# Antibody Fv designs against a HicB family antitoxin

The target is a bacterial type II toxin-antitoxin system HicB family antitoxin: MPDLPAYAYRTSWSDRDGECVATCDEIPGLSGLAPTPGRAIEELEVTIRAWLDYLAAHGLPVPPPSAVPFRRHER

Starting Fv, numbered sequentially along each chain: VH: EVQLQESGPGLVQPSQSLSITCTVSGFLLSNYFIHWVRQSPGKGLEWLGVISNDGDTRYNAAFISRLSISKDNSKSQVFFKMNSLQTNDTAIYFCVRLDQNGMALDYWGQGTLVTVSA VL: DVLMTQTPLSLPVSLGDQASISCRSSQTLLNSYGFSLLEWYLQKPGQSPKLLIYKASKRASGVPDRFSGSGSGTDFTLKISRVEAADLGVYYCFQNLHLPHTFGGGTKLEIK

The two are predicted to dock like this:
Amino acid sequence: MPDLPAYAYRTSWSDRDGECVATCDEIPGLSGLAPTPGRAIEELEVTIRAWLDYLAAHGLPVPPPSAVPFRRHER
Amino acid sequence: EVQLQESGPGLVQPSQSLSITCTVSGFLLSNYFIHWVRQSPGKGLEWLGVISNDGDTRYNAAFISRLSISKDNSKSQVFFKMNSLQTNDTAIYFCVRLDQNGMALDYWGQGTLVTVSA
Amino acid sequence: DVLMTQTPLSLPVSLGDQASISCRSSQTLLNSYGFSLLEWYLQKPGQSPKLLIYKASKRASGVPDRFSGSGSGTDFTLKISRVEAADLGVYYCFQNLHLPHTFGGGTKLEIK
Repeated sequence: MPDLPAYAYRTSWSDRDGECVATCDEIPGLSGLAPTPGRAIEELEVTIRAWLDYLAAHGLPVPPPSAVPFRRHER
Repeated sequence: EVQLQESGPGLVQPSQSLSITCTVSGFLLSNYFIHWVRQSPGKGLEWLGVISNDGDTRYNAAFISRLSISKDNSKSQVFFKMNSLQTNDTAIYFCVRLDQNGMALDYWGQGTLVTVSA
Repeated sequence: DVLMTQTPLSLPVSLGDQASISCRSSQTLLNSYGFSLLEWYLQKPGQSPKLLIYKASKRASGVPDRFSGSGSGTDFTLKISRVEAADLGVYYCFQNLHLPHTFGGGTKLEIK
């Protein structure tokens, strides 16, 4: 099972849904919902893997990660 | 609220080209795939093609020689063009949003009837 | 192309009846993650199709729990436990795994 690209994950609480919501910057339409942030990220990663498989089945490119390696300002 | 609305010419003569504009609201077009589907008495529902959030396209092979899909994210519009229409291209044409979580066509436009008549 | 075969073509019912609609695909719709990419739609007269079920068994938002989808691979069923007037129309299955994506021929749910 190949590692996912290093996507940028975010979590927040949704008052409306009563759950944590996980998203990634590179694929804004995807989300994972769960009672805790860690479980929400796990749900999101299942969804990402299925979506990347869908893209591959359609011959469409995988979104590259937007994050660069962490580093300080040059100068 | 998510909405899609098709605007087309209504009546087209054989051999002419069809242009339909799908205007979307309630979501960012740059984040979603938009599919095109038509419905006719002779063939029922037919999938025609898709444009990805990044602008890549895939077409049903039966239509690939005469079909072009494009979009303008800043205007929230998707453009459908089909050349060389014949009478059997008479159908209701729909633009449809793909929900990425479900991998399902969750919101359909109201459809626009295109009649091809000599 | 993946052939989607629906039965029956017409399903007459009385209000309150249970209804069952079958869809069979000529190729497996099961993806590598254990999901069958099979959807059900209802189209009422003069309206566009509305998503009812996705991934074979998941209800779309706002769809009442009297609708249920089941099946995997190539054989799928939509059940309506108590038919209401709002449920009348034509039901379509759709496969979203293989290109080109394809629809079933439809099943008309109508009053006896």

All structures and binding effects here were computed, not measured.

## CDR-H1 and CDR-H3 at the target's P28 loop

Benchmarked against the starting design, the VH N31S/Q100G mutant ranked higher for predicted binding. Serine in CDR-H1 kept the asparagine's contact with target P28. In CDR-H3, glutamine had rested against target W51, whereas glycine only grazed L30 and W51. Smaller residues may have eased the fit, though the contacts did not show which edit helped. This mutant became the reference, the best design so far, on which further edits were made.

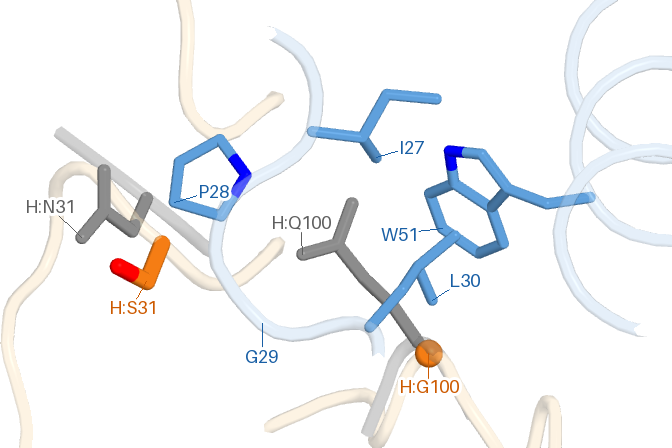
VH Q100G and N31S near target P28, L30 and W51, with old side chains gray, new ones orange and target residues blue. The close-ups each come from a single predicted structure, whose polar contacts are dashed; only those that persist from model to model count as bonds in the text.

## The light chain at target D53 and Y54

VL N31K/N96T: predicted to be a far worse binder. VL N31 had only brushed target D53, but N96 in CDR-L3 had lain against target Y54 and hydrogen-bonded to it. The mutant could not be placed reliably on the target. The shorter threonine may have been unable to reach Y54, though the lysine could also have contributed.

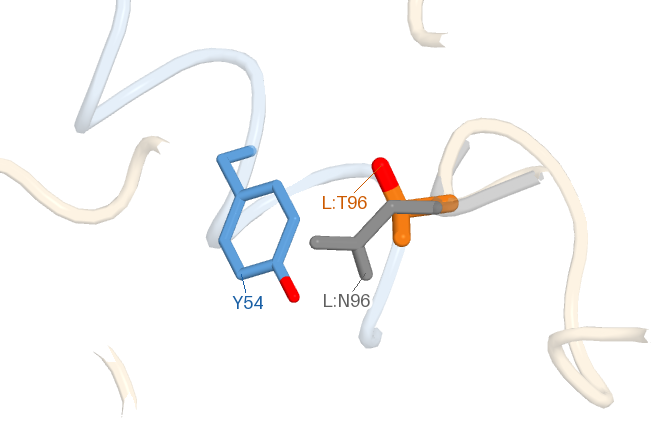
VL N96T beside target Y54, with the mutant laid onto the reference's pose.

If VH S30G and VL L37P were made, binding would probably be severely compromised. VH S30 had skimmed target P28, and VL L37 had pressed against target Y54. Neither replacement held a steady contact. Proline likely removed hydrophobic cover from the tyrosine and may have distorted CDR-L1. New contacts from VH F33 to target Y54 and VL F35 to target A50 did not compensate.

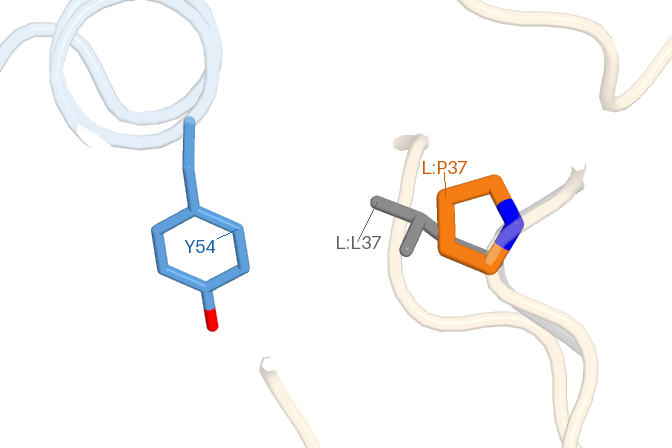
VL L37P beside target Y54.

## The heavy chain from target P28 to L60

The VH S31Y/R58Y mutant ranked far below the reference for predicted binding. Tyrosine at VH 31 still met target P28. In CDR-H2, R58 had hydrogen-bonded to the backbone of target H58 and G59 while lying along L60, but its replacement merely grazed H58. Arginine suits backbone carbonyls exposed where a helix ends, and a rigid ring probably could not take over that role. VH D56 also shifted from target L60 to P61.

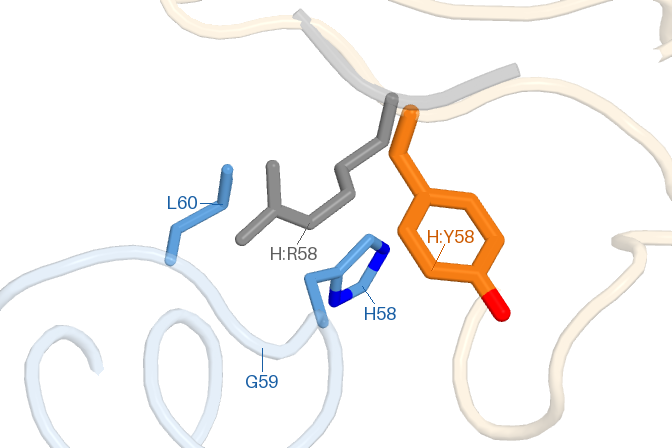
VH R58Y near target H58, G59 and L60.

VH L98Y/M103W: a much weaker binder in the prediction. These CDR-H3 residues had both nestled against target W51 and Y54, with M103 also reaching A50. No dependable pose emerged for the mutant. Enlarging both side chains probably overfilled the space against the target helix.

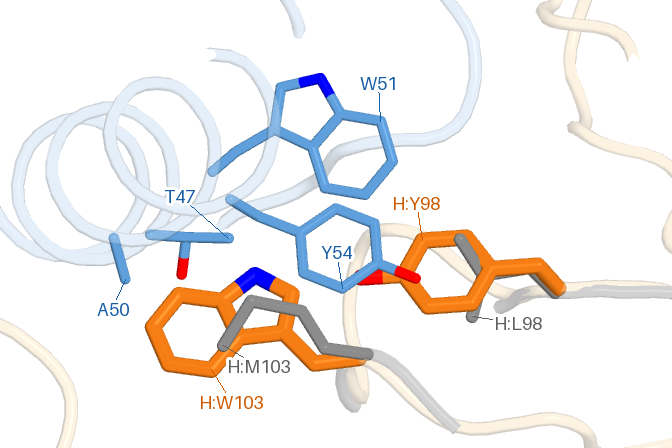
VH M103W and L98Y near target A50, W51 and Y54, laid onto the reference's pose.

With VH S31G/R58Q, binding would be expected to suffer badly. Glycine gave up the serine's contact with target P28 and only brushed G29. Glutamine kept a hydrogen bond to the target H58 backbone but lost G59 and L60, suggesting that a shorter, neutral donor could do only part of arginine's job. VH D56 again moved from target L60 to P61.

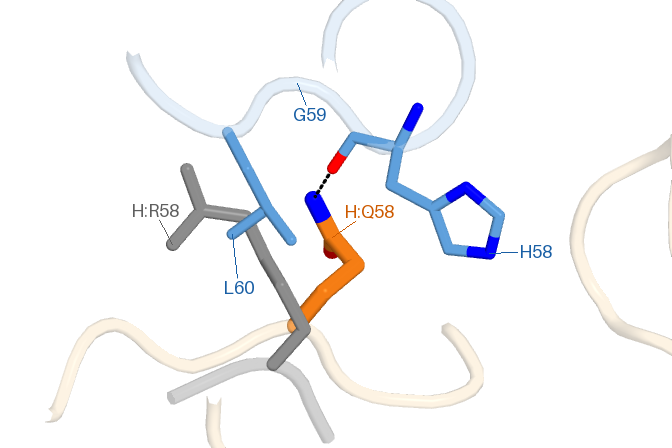
VH R58Q near target H58, G59 and L60.

Set against the reference, the mutant with VH S30F and VL L99T ranked far lower for predicted binding. Phenylalanine made fuller contact with target P28 than serine had, and threonine in CDR-L3 still touched target H58, as leucine had. Apart from the same VH D56 shift, nothing was visibly lost, so the contacts did not explain the drop.

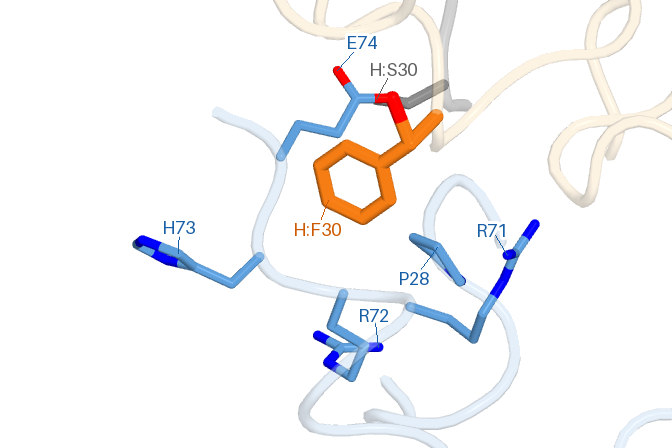
VH S30F near target P28 and R71 to E74.

VH H35R/R58A: modelled as a far poorer binder. Arginine at VH 35 hydrogen-bonded to target Y54, which histidine had scarcely reached, and VL Y33 gained hydrogen bonds to target D53 and the R49 backbone. Alanine at VH 58, however, lost the backbone bonds and only skimmed target H58 and L60, while VH D56 slid to P61. The loss at VH 58 may have outweighed the gains, or the new arginine may have fitted poorly.

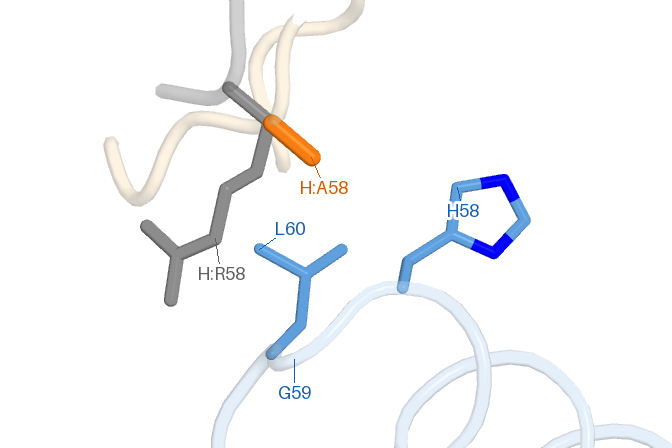
VH R58A near target H58, G59 and L60.

## CDR-H1 and CDR-L1 at the edges of the site

Making VH S31M and VL S32K would probably weaken binding greatly. Methionine retained the contact with target P28. Lysine formed a salt bridge with target D53, which VL S32 had hardly touched. These contacts did not account for the result, though an exposed salt bridge often gains little over solvation by water.

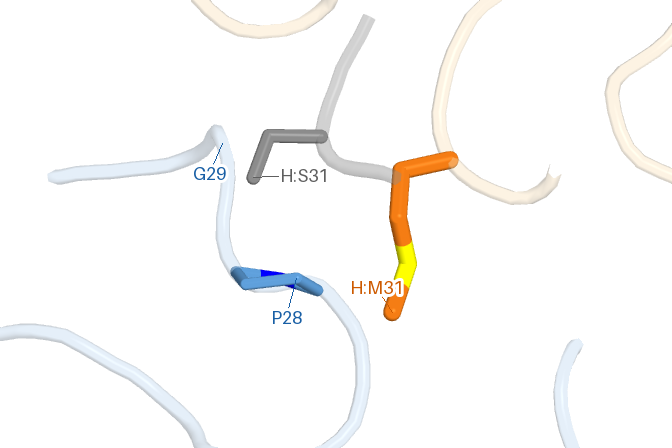
VH S31M near target P28 and G29.

## The heavy chain around target W51

The VH F33I/N101F mutant fell far short of the reference in predicted binding. VH F33 had covered a hydrophobic patch of target W51, L55 and L60. VH N101 had leaned on target L30 and hydrogen-bonded to target S31, including its backbone. The mutant's pose was uncertain. Phenylalanine's side chain cannot make those bonds, and isoleucine offers less surface than a ring, so either edit could have been responsible.

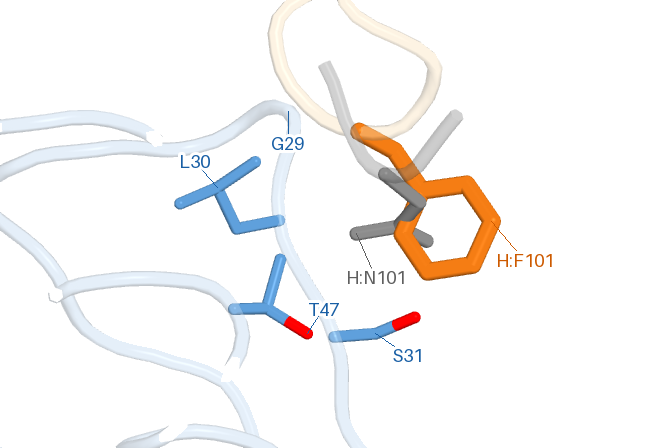
VH N101F near target G29, L30, S31 and T47.

VH F33M/L98Y: a worse predicted binder. Methionine kept target W51 and L55 but exchanged L60 for Y54, while tyrosine preserved leucine's contacts with W51 and Y54. VH R58 lost target G59 and L60 and settled against H58, VH D56 moved to target P61, and VH N101 gained a bond to the target G29 backbone. Tyrosine could thus be accommodated at VH 98 in this pairing, but the weakened hold around target L60 was a plausible cost.

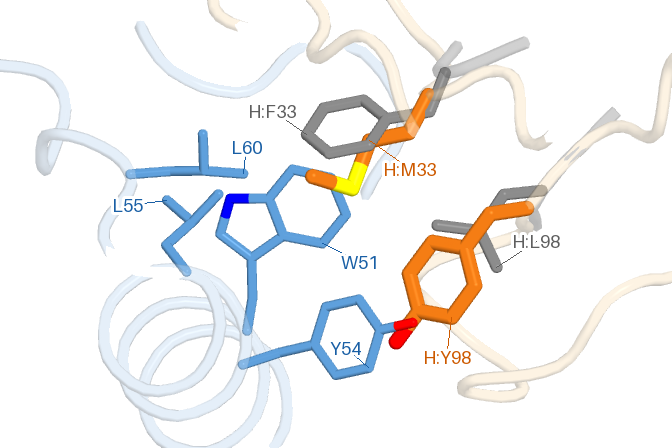
VH F33M and L98Y near target W51, Y54, L55 and L60.

If VH L98Y/G100P were introduced, predicted binding would fall sharply. Leucine had sat against target W51 and Y54, and glycine had lightly touched L30 and W51. The mutant had no trustworthy pose. Since the tyrosine had retained its contacts alongside F33M, proline may have added to the damage by restricting the CDR-H3 backbone.

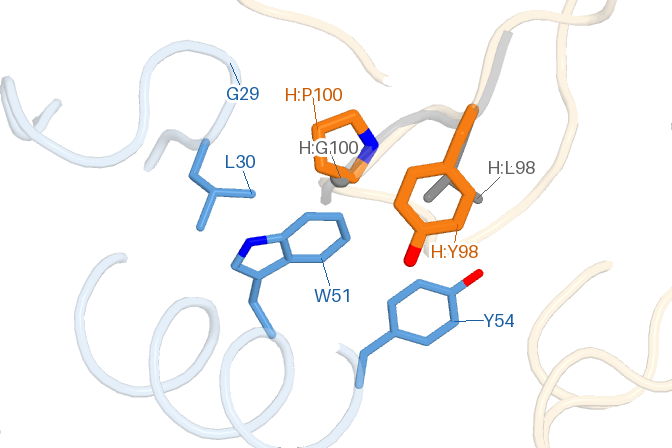
VH L98Y and G100P near target L30, W51 and Y54, laid onto the reference's pose.

## CDR-L1 along the target helix

Compared with the reference, VL S32N/Y33V ranked higher for predicted binding. Asparagine lay against target D53 and hydrogen-bonded to it, where serine had barely reached. Tyrosine had spanned target R49, A50 and D53, whereas valine touched only A50, which VL F35 now also met. The amide suited the aspartate, and the smaller neighbor may have let the loop settle closer. Both edits were carried into the new reference.

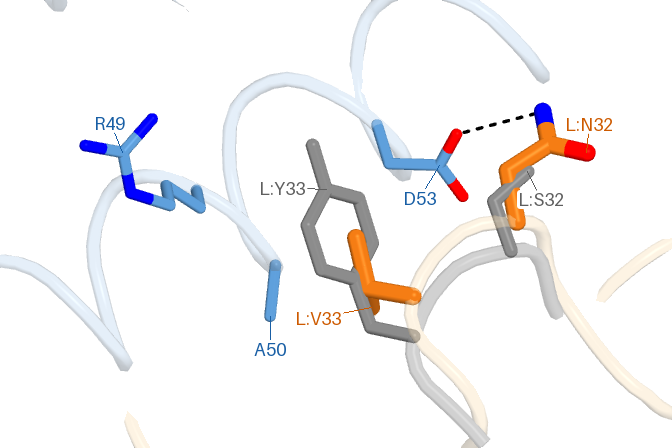
VL Y33V and S32N near target R49, A50 and D53.

## The heavy chain at target W51 and L60

VH F33D/R58K: a far worse binder by prediction. The phenylalanine had covered target W51, L55 and L60, and the arginine had bonded to the backbone of target H58 and G59. No reliable complex was obtained. Aspartate would put a charge against a hydrophobic patch, and lysine, though positive, lacks arginine's broad hydrogen-bonding group.

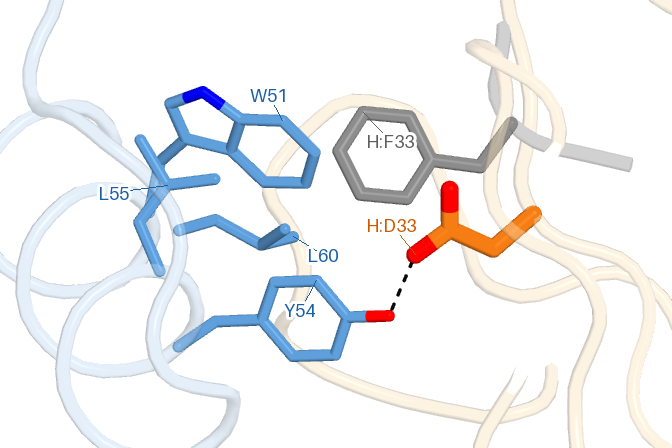
VH F33D near target W51, Y54, L55 and L60.

Were VH G100I/M103Y made, binding would probably be heavily impaired. Isoleucine met target G29, whereas glycine had grazed L30, T47 and W51. Tyrosine only brushed target T47 and A50, abandoning methionine's contacts with W51 and Y54. VH F33 picked up target Y54, but VH S31 lost target P28, VH R58 lost target L60, and VH N101 lost its bond to the target S31 backbone. The added bulk seemed to displace the heavy chain.

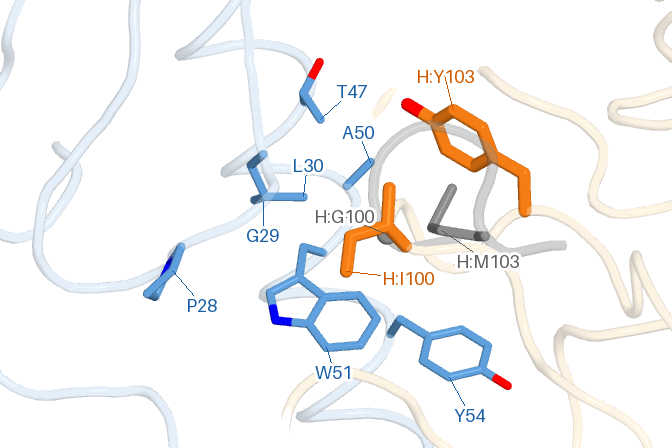
VH G100I and M103Y near target G29, A50, W51 and Y54.

## CDR-H2 and CDR-L1 at target L60 and A50

The mutant with VH S52T and VL F35Y ranked above the reference for predicted binding. Threonine rested on target L60, which serine had only skimmed, plausibly through its extra methyl group. Tyrosine kept phenylalanine's contact with target A50. The backbones of VL N32 and L97 gained hydrogen bonds to target D53 and H58 respectively, and VL V33 reached D53. VH D56 lost target L60, so that contact appeared dispensable. Neither edit was tested alone, and both joined the reference.

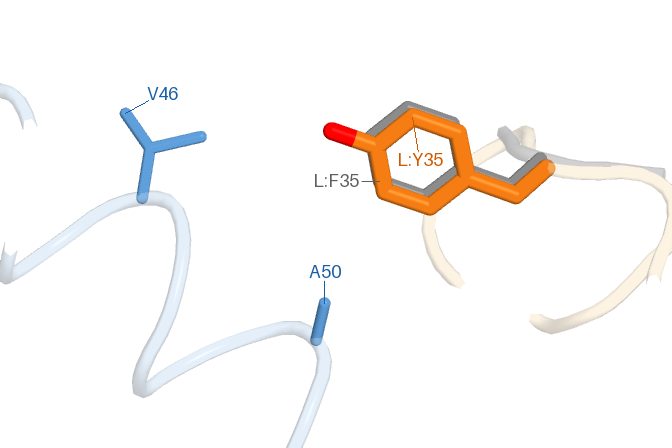
VL F35Y near target V46 and A50.

## CDR-H3 between the target's loop and helix

VH G100Q/M103L: predicted to bind far less well. The restored glutamine met target G29 instead of W51, and leucine held none of methionine's contacts with A50, W51 and Y54. VH S31 lost target P28, and VH N101 lost its bonds to target S31. Fresh contacts from VH F33, VL V33 and VL Y35 to target Y54, R49 and V46, respectively, did not make up for this. Methionine's long, unbranched chain may have fitted where leucine could not, though glutamine may have shared the blame.

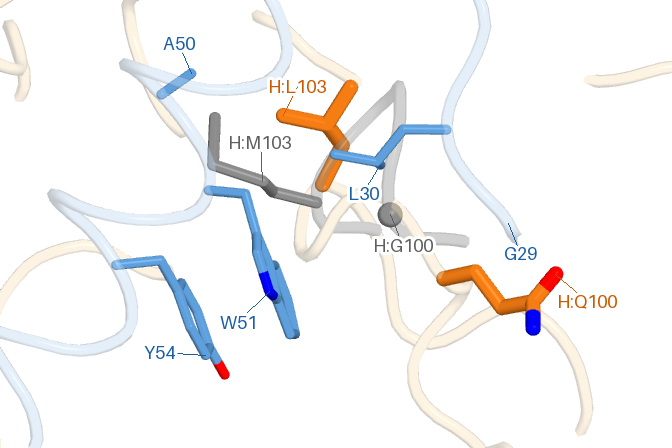
VH G100Q and M103L near target G29, A50, W51 and Y54.

## The whole interface

The best design carried VH N31S/S52T/Q100G and VL S32N/Y33V/F35Y. It ranked far above the start for predicted binding, with a confidently modelled interface.

Final sequence: VH: EVQLQESGPGLVQPSQSLSITCTVSGFLLSSYFIHWVRQSPGKGLEWLGVITNDGDTRYNAAFISRLSISKDNSKSQVFFKMNSLQTNDTAIYFCVRLDGNGMALDYWGQGTLVTVSA VL: DVLMTQTPLSLPVSLGDQASISCRSSQTLLNNVGYSLLEWYLQKPGQSPKLLIYKASKRASGVPDRFSGSGSGTDFTLKISRVEAADLGVYYCFQNLHLPHTFGGGTKLEIK

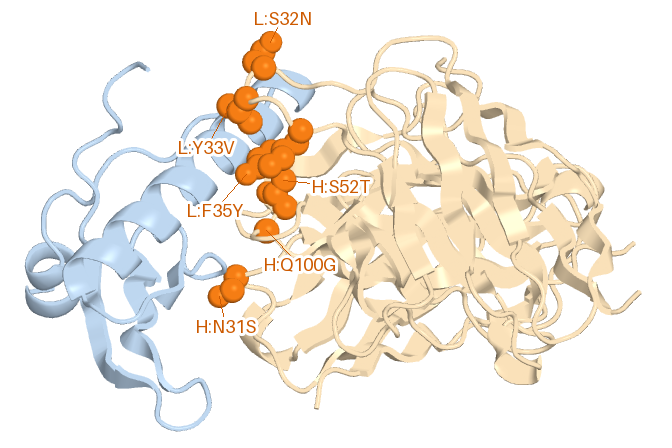
The final complex, with the target pale blue, the binder pale orange and side chains that differ from the start as orange spheres.

Because edits came in pairs, preferences at single positions remained inferences. The predictions favored a hydrophobic center, with aromatic VH F33 over target W51, L55 and L60, and VH L98, VH M103 and VL L37 around target Y54. Around it they favored well-placed hydrogen bonds: VH R58 to the target H58 and G59 backbone, VH N101 to target S31, VL N96 to target Y54, and VL H101 to target H58, flanked by VL L99.

At the edges, the predictions favored serine at VH 31, glycine at VH 100, threonine at VH 52 against target L60, asparagine at VL 32 for target D53, and valine and tyrosine at VL 33 and 35 over target A50. They argued against replacing VH F33, R58 or M103, adding bulk to CDR-H3, placing proline at VH 100 or VL 37, and counting on a new salt bridge or hydrogen bond alone to improve binding.